# Fitting a minibinder to a RhuM family protein

How do you cover a greasy surface without clashing with the charges around it? This site on a RhuM family protein from Bacteroidota is largely helical, with leucines, methionines and aromatic rings bordered by lysine and glutamate.

Target: NKLLWAISQNTAAELVYRRVDASLPLLGMKSYDKPKAKSVTKQEVSIAKNYLDENEIKLLGLLVEQYLAFAETMAQQQTPMYMKDWIARLDGILQLNGRELLTHAGKISHDSALKKSSAEFEKYKLKQAAIEKEQSLKEIEEDIKRLKK

Starting binder, 87 residues: SDITLIEVLVFAAMLVYQVSRMIQKVEKSGDKKDIEKLKKIKRELRDLMMDIFVSEDSDENVERFLEQFLKLYEEFVEIVREIEEKS

All structures and binding outcomes here are predictions, with no experimental measurements behind them. Each candidate alters the current lead, initially this starting binder. Changes always name binder residues.

## Helix 1 and the aromatic patch

Problem: A13, in helix 1, rests against target Y67 and W86. If I introduce A13→R, does predicted binding go down?

Solution: Yes, it drops sharply. No reliable bound arrangement emerges, probably because a long, charged side chain cannot be buried among these rings.

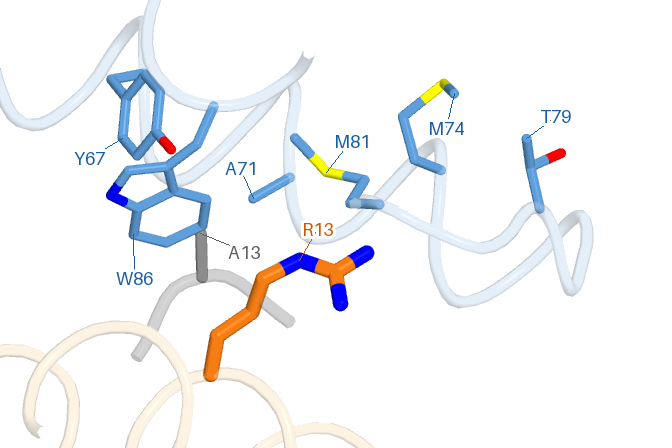
A13→R near target Y67 and W86, with the old side chain gray, the new orange and target residues blue. Here and below, any dashes link polar atoms that lie close in one sampled model; some don't hold up in repeat predictions, and the text doesn't count them.

Problem: Suppose the lead acquires A13→L beside those same rings. Which way would computed binding move?

Solution: Upward, most likely, and this becomes the current lead. Leucine keeps both contacts and reaches target L90, perhaps filling spare hydrophobic space.

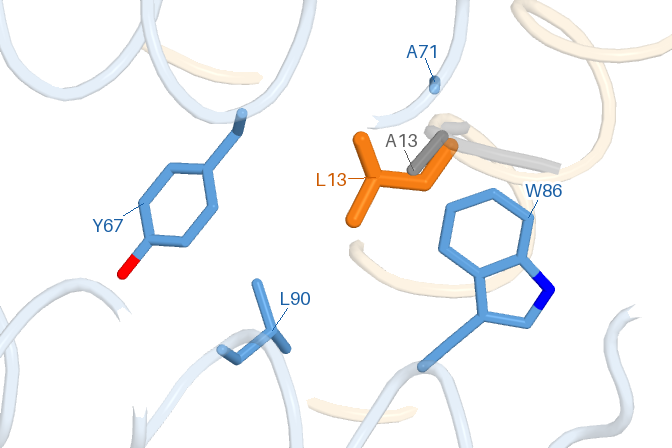
A13→L among target Y67, W86 and L90.

## Helix 2 and its surroundings

Problem: V16 touches target L68 and A71, V54 touches K49 and L52, and loop residue E56 touches A12. Will V16→F/V54→E/E56→S strengthen predicted engagement?

Solution: No, it is far weaker. E54 forms a salt bridge with target K49, but contacts with A71 and L52 vanish and A12 is only grazed. Lost packing may outweigh the new charge pair.

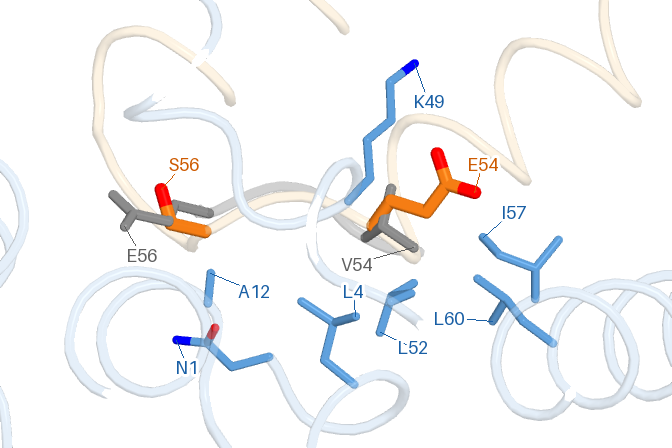
V54→E/E56→S near target A12, K49 and L52.

Problem: K42, in helix 2, forms a salt bridge with target E72. Does K42→D lower modelled binding?

Solution: Yes, it drops. Two negative charges now sit together, presumably turning attraction into repulsion.

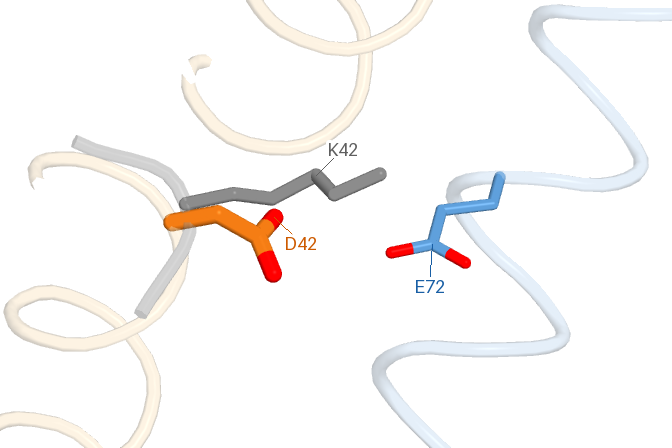
K42→D beside target E72.

Problem: F65, in helix 3, makes no lasting target contact. With F65→L, where would predicted binding go?

Solution: Upward, and the lead adopts it. L65 also stays clear of the target, while binder F53 gains target I7. The effect may be indirect, through the binder's own packing.

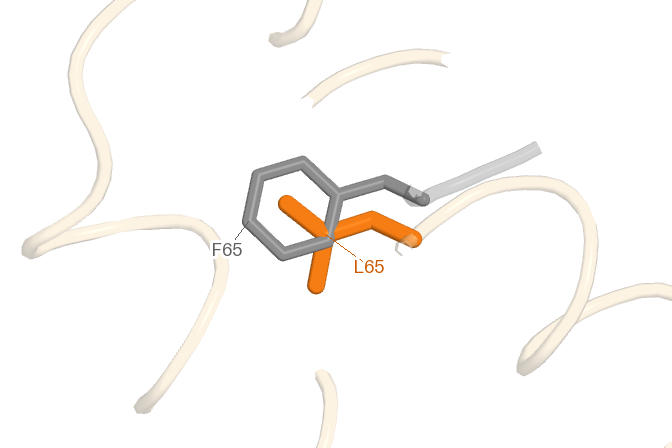
F65→L, with no target residue close enough to draw.

## Across the hydrophobic face

Problem: F11 touches target M83, R46 pairs with E65 and touches L68, and F53 nestles among L3, I7, L60, V64 and Y67. Will F11→N/R46→K/F53→Y tighten computed binding?

Solution: No, it weakens greatly. K46 preserves the salt bridge, but N11 only brushes target M83, and Y53 hydrogen-bonds to Y67 while losing I7, L60 and V64. The individual effects are not separable here.

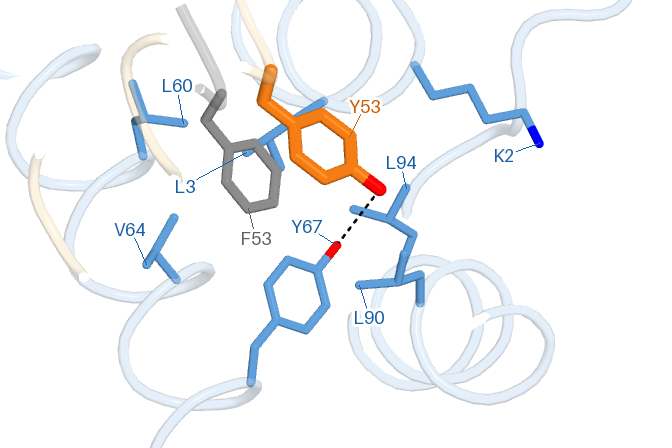
F53→Y near target L3, L60, V64 and Y67.

Problem: If I introduce F11→K where the ring meets target M83, does predicted binding fall?

Solution: No, it holds steady, and the lead stays. The contact disappears, suggesting it contributes little.

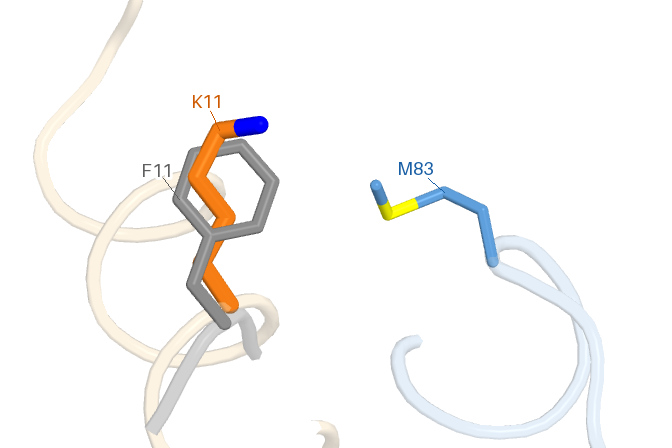
F11→K beside target M83.

Problem: V10 touches target M83 and W86, V16 touches L68 and A71, and loop residue S55 has no regular partner. Where would V10→A/V16→A/S55→R send modelled binding?

Solution: Probably nowhere, so the lead stands. Both alanines shed contacts, and R55 lies against the like-charged target K49. Binder M14 gains target M83, possibly compensating.

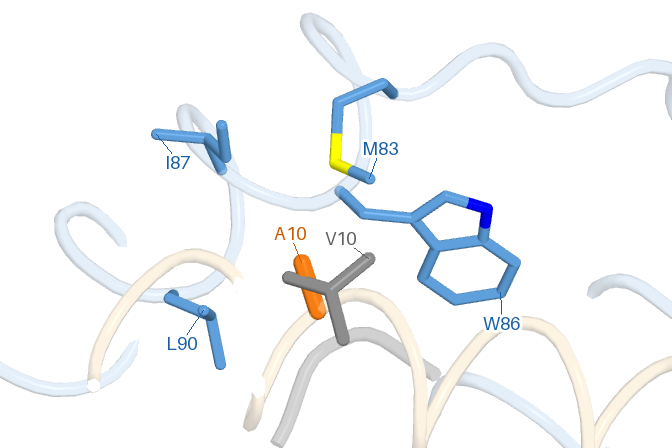
V10→A near target M83 and W86.

Problem: L13 contacts target Y67, W86 and L90. Will reverting with L13→A strengthen predicted engagement?

Solution: No, it is about as strong, and leucine stays. Alanine loses target L90, while binder L9 picks up Y67. Leucine's earlier advantage may depend on the rest of the binder, which now carries L65.

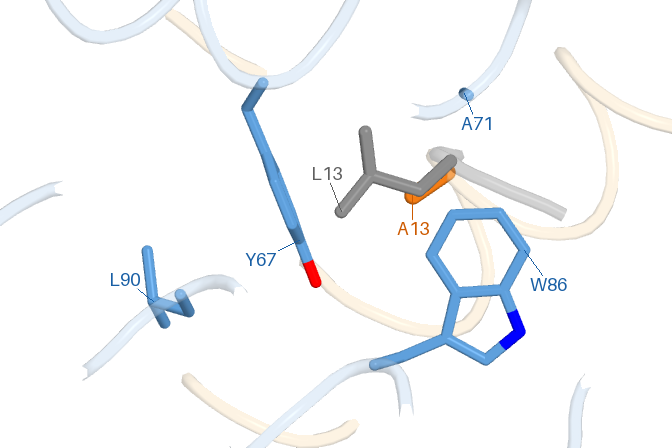
L13→A among target Y67, W86 and L90.

Problem: M14 touches target W86, D51 pairs with K49, and F53 occupies its hydrophobic pocket. Does M14→W/D51→Y/F53→L reduce computed binding?

Solution: Yes, steeply. W14 scarcely reaches target W86, Y51 forfeits the salt bridge, and L53 loses I7 and Y67. Any of these could contribute.

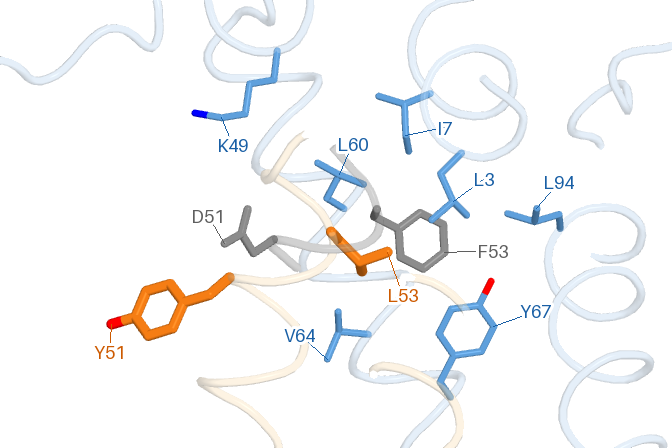
D51→Y/F53→L near target K49, I7 and Y67.

Problem: F53 touches target L3, I7, L60, V64 and Y67. Given F53→Y alone, which way would predicted binding move?

Solution: Downward, most likely. Tyrosine keeps target L3 and Y67 but trades the others for K2 and a backbone hydrogen bond with N1. Its hydroxyl probably suits this oily pocket poorly.

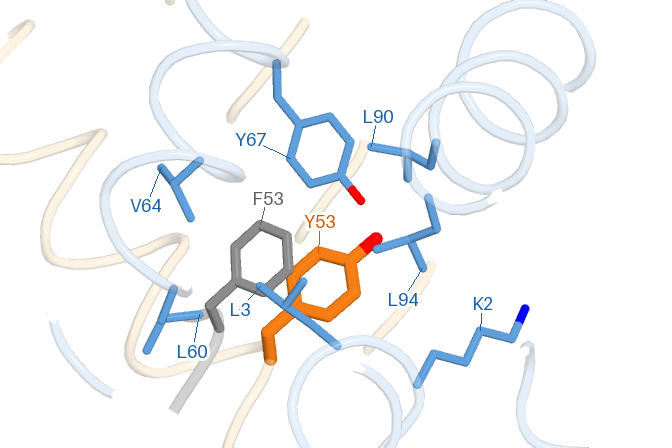
F53→Y near target K2, L3, L60 and Y67.

Problem: L5 has no steady partner, I6 grazes target K2 and L90, and M50 lies on L60 and V64. Will L5→Q/I6→R/M50→F improve modelled engagement?

Solution: No, it is much the same, and the lead remains. R6 pairs with target D91 and F50 adds I57 and G61, but binder F53 loses I7 and V54 loses L52. Gains and losses may cancel.

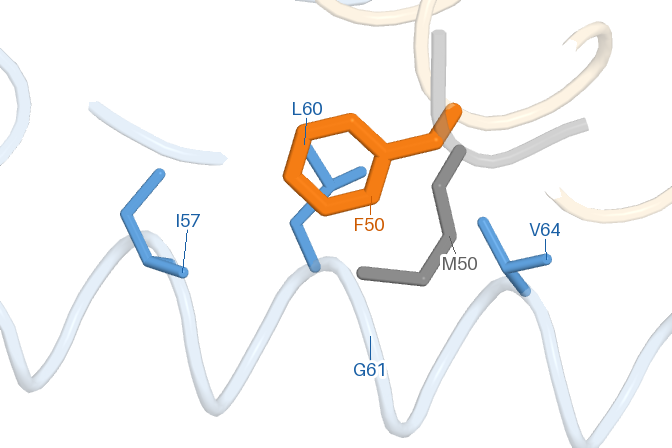
M50→F against target I57, L60, G61 and V64.

Problem: S20 skims target E72 and A75, M50 covers L60 and V64, and S55 lacks a steady contact. If I introduce S20→D/M50→K/S55→A, does predicted binding go down?

Solution: No, it goes up, and all three changes enter the lead. K50 keeps methionine's contacts, probably through its hydrocarbon stem, and binder I6, V10 and V54 gain target L3, I87 and L4, respectively. Yet D20 sits beside the negative target E72 and binder D51 loses its salt bridge, so the contacts offer no clear explanation.

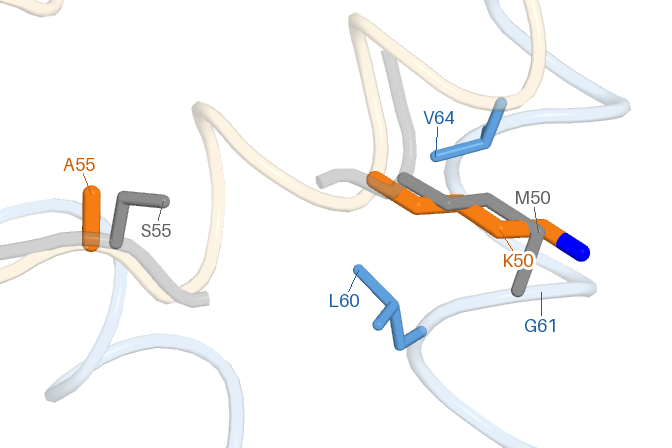
M50→K/S55→A, with target L60, G61 and V64.

## The loop and nearby pockets

Problem: E56 touches target A12 and A48 and hydrogen-bonds to the A48 backbone. With E56→D, where would computed binding head?

Solution: Probably nowhere, leaving the lead unchanged. The shorter acid loses target A48, but binder D57 gains a hydrogen bond to the target N1 backbone, perhaps offsetting this.

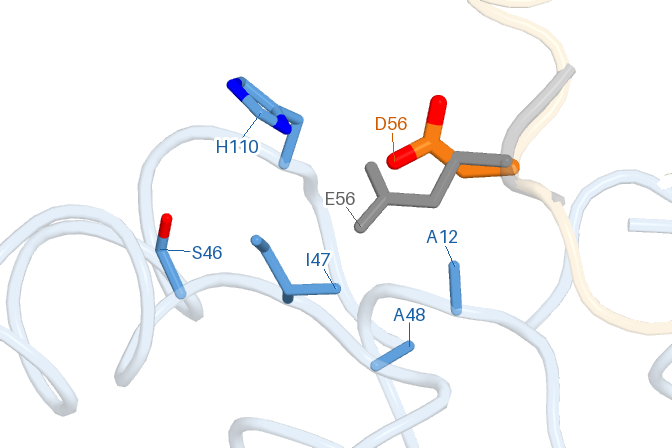
E56→D near target A12 and A48.

Problem: V10 now touches target M83, W86 and I87. Will V10→L strengthen predicted engagement?

Solution: No, it is about as strong, so valine stays. Leucine adds target L90, apparently to little benefit.

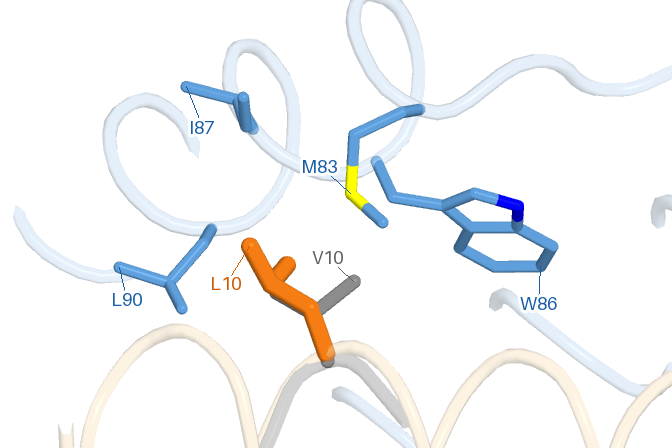
V10→L among target M83, W86, I87 and L90.

Problem: If I shrink that same side chain with V10→A, does modelled binding fall?

Solution: No, it holds steady, and valine again remains. Alanine keeps only target M83, but binder I6, L13 and M14 gain contacts nearby and may cover for it.

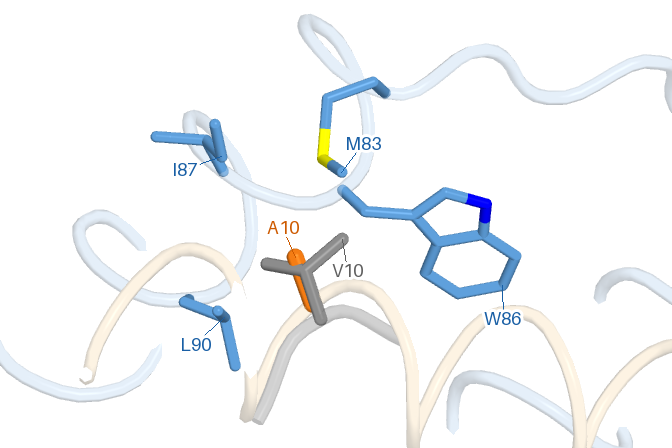
V10→A near target M83, W86 and I87.

Problem: F53 currently touches target L3, I7, L60 and Y67. Which way would F53→M move predicted binding?

Solution: Probably neither way, and the lead keeps phenylalanine. Methionine exchanges target I7 for L63 and gains a backbone hydrogen bond with L4. A flexible nonpolar chain seems able to replace the ring.

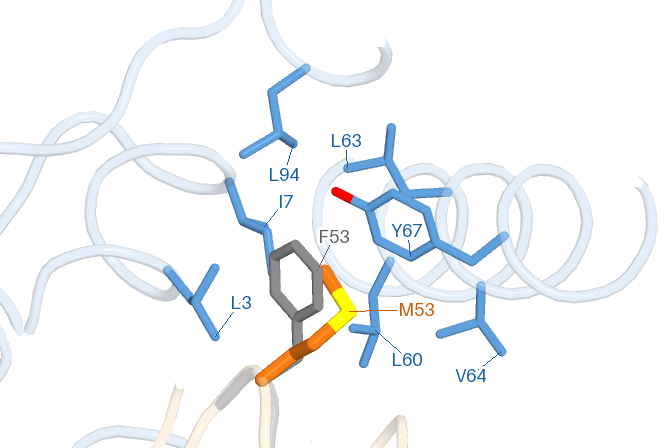
F53→M among target L3, L60, L63 and Y67.

Problem: V54 contacts target L4, K49, L52 and L60. Will V54→I tighten computed binding?

Solution: No, it stays level, and valine is retained. The slightly larger side chain meets the same partners, apparently adding nothing.

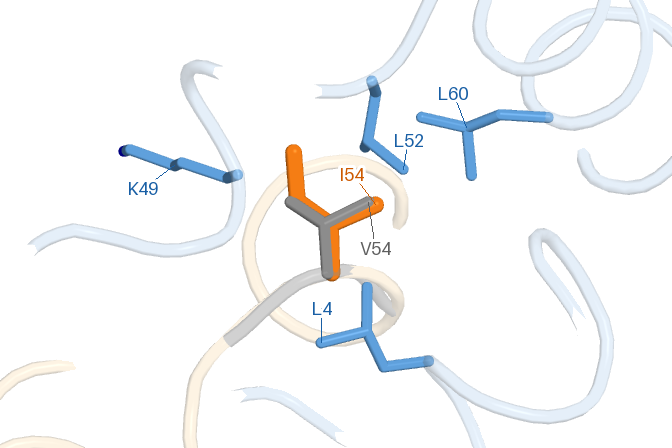
V54→I among target L4, K49, L52 and L60.

Problem: E56 contacts target A12 and bonds to the A48 backbone. If I introduce E56→F, does predicted binding go down?

Solution: Yes, it plunges. The ring touches target A12, A13 and H110 but loses A48, while binder V54 loses L52 and L60. Since aspartate also lost that bond without harm, bulk or the missing charge is the likelier cause.

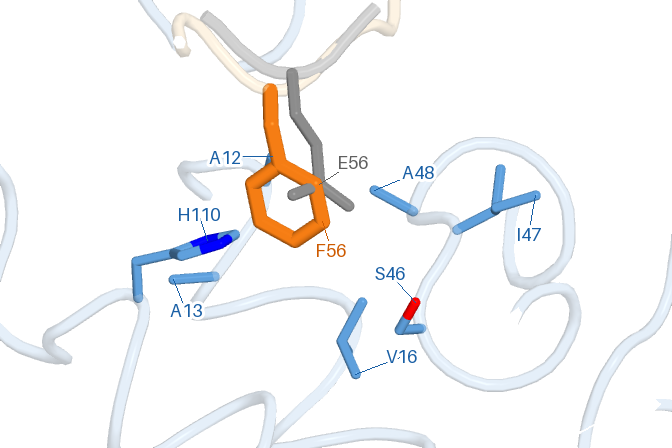
E56→F near target A12, A13, A48 and H110.

## What the target asks for

The best design carries A13→L/S20→D/M50→K/S55→A/F65→L. It is predicted to bind far better than the start, with a confidently modelled interface.

Final binder: SDITLIEVLVFALMLVYQVDRMIQKVEKSGDKKDIEKLKKIKRELRDLMKDIFVAEDSDENVERLLEQFLKLYEEFVEIVREIEEKS

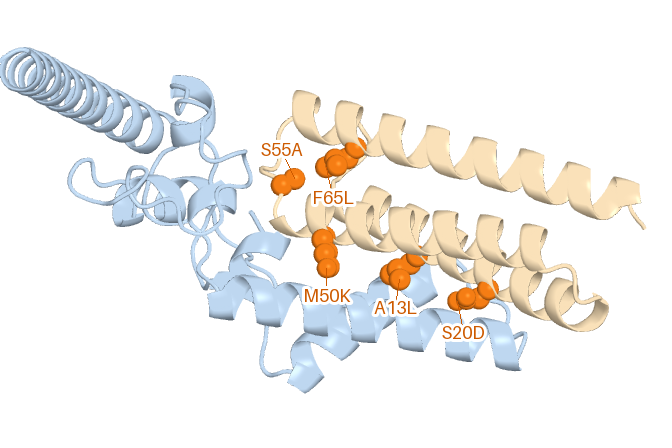
The final complex, with the target pale blue, the binder pale orange and changed side chains as orange spheres.

The predictions favor a nonpolar center. Binder position 13 suits leucine or alanine against target Y67 and W86, and position 53 suits phenylalanine or methionine against L3, L60 and Y67. Valine or isoleucine fits position 54, while position 10 tolerates several sizes and position 11 accepts lysine. Binder Y17 and M49 also cover the hydrophobic face, though neither was varied.

At the rim, the models favor a positive residue at binder position 42 facing target E72 and an acid at 56, and they retain R46 paired with target E65. They argue against arginine at 13, aspartate at 42, tyrosine at 53 and phenylalanine at 56.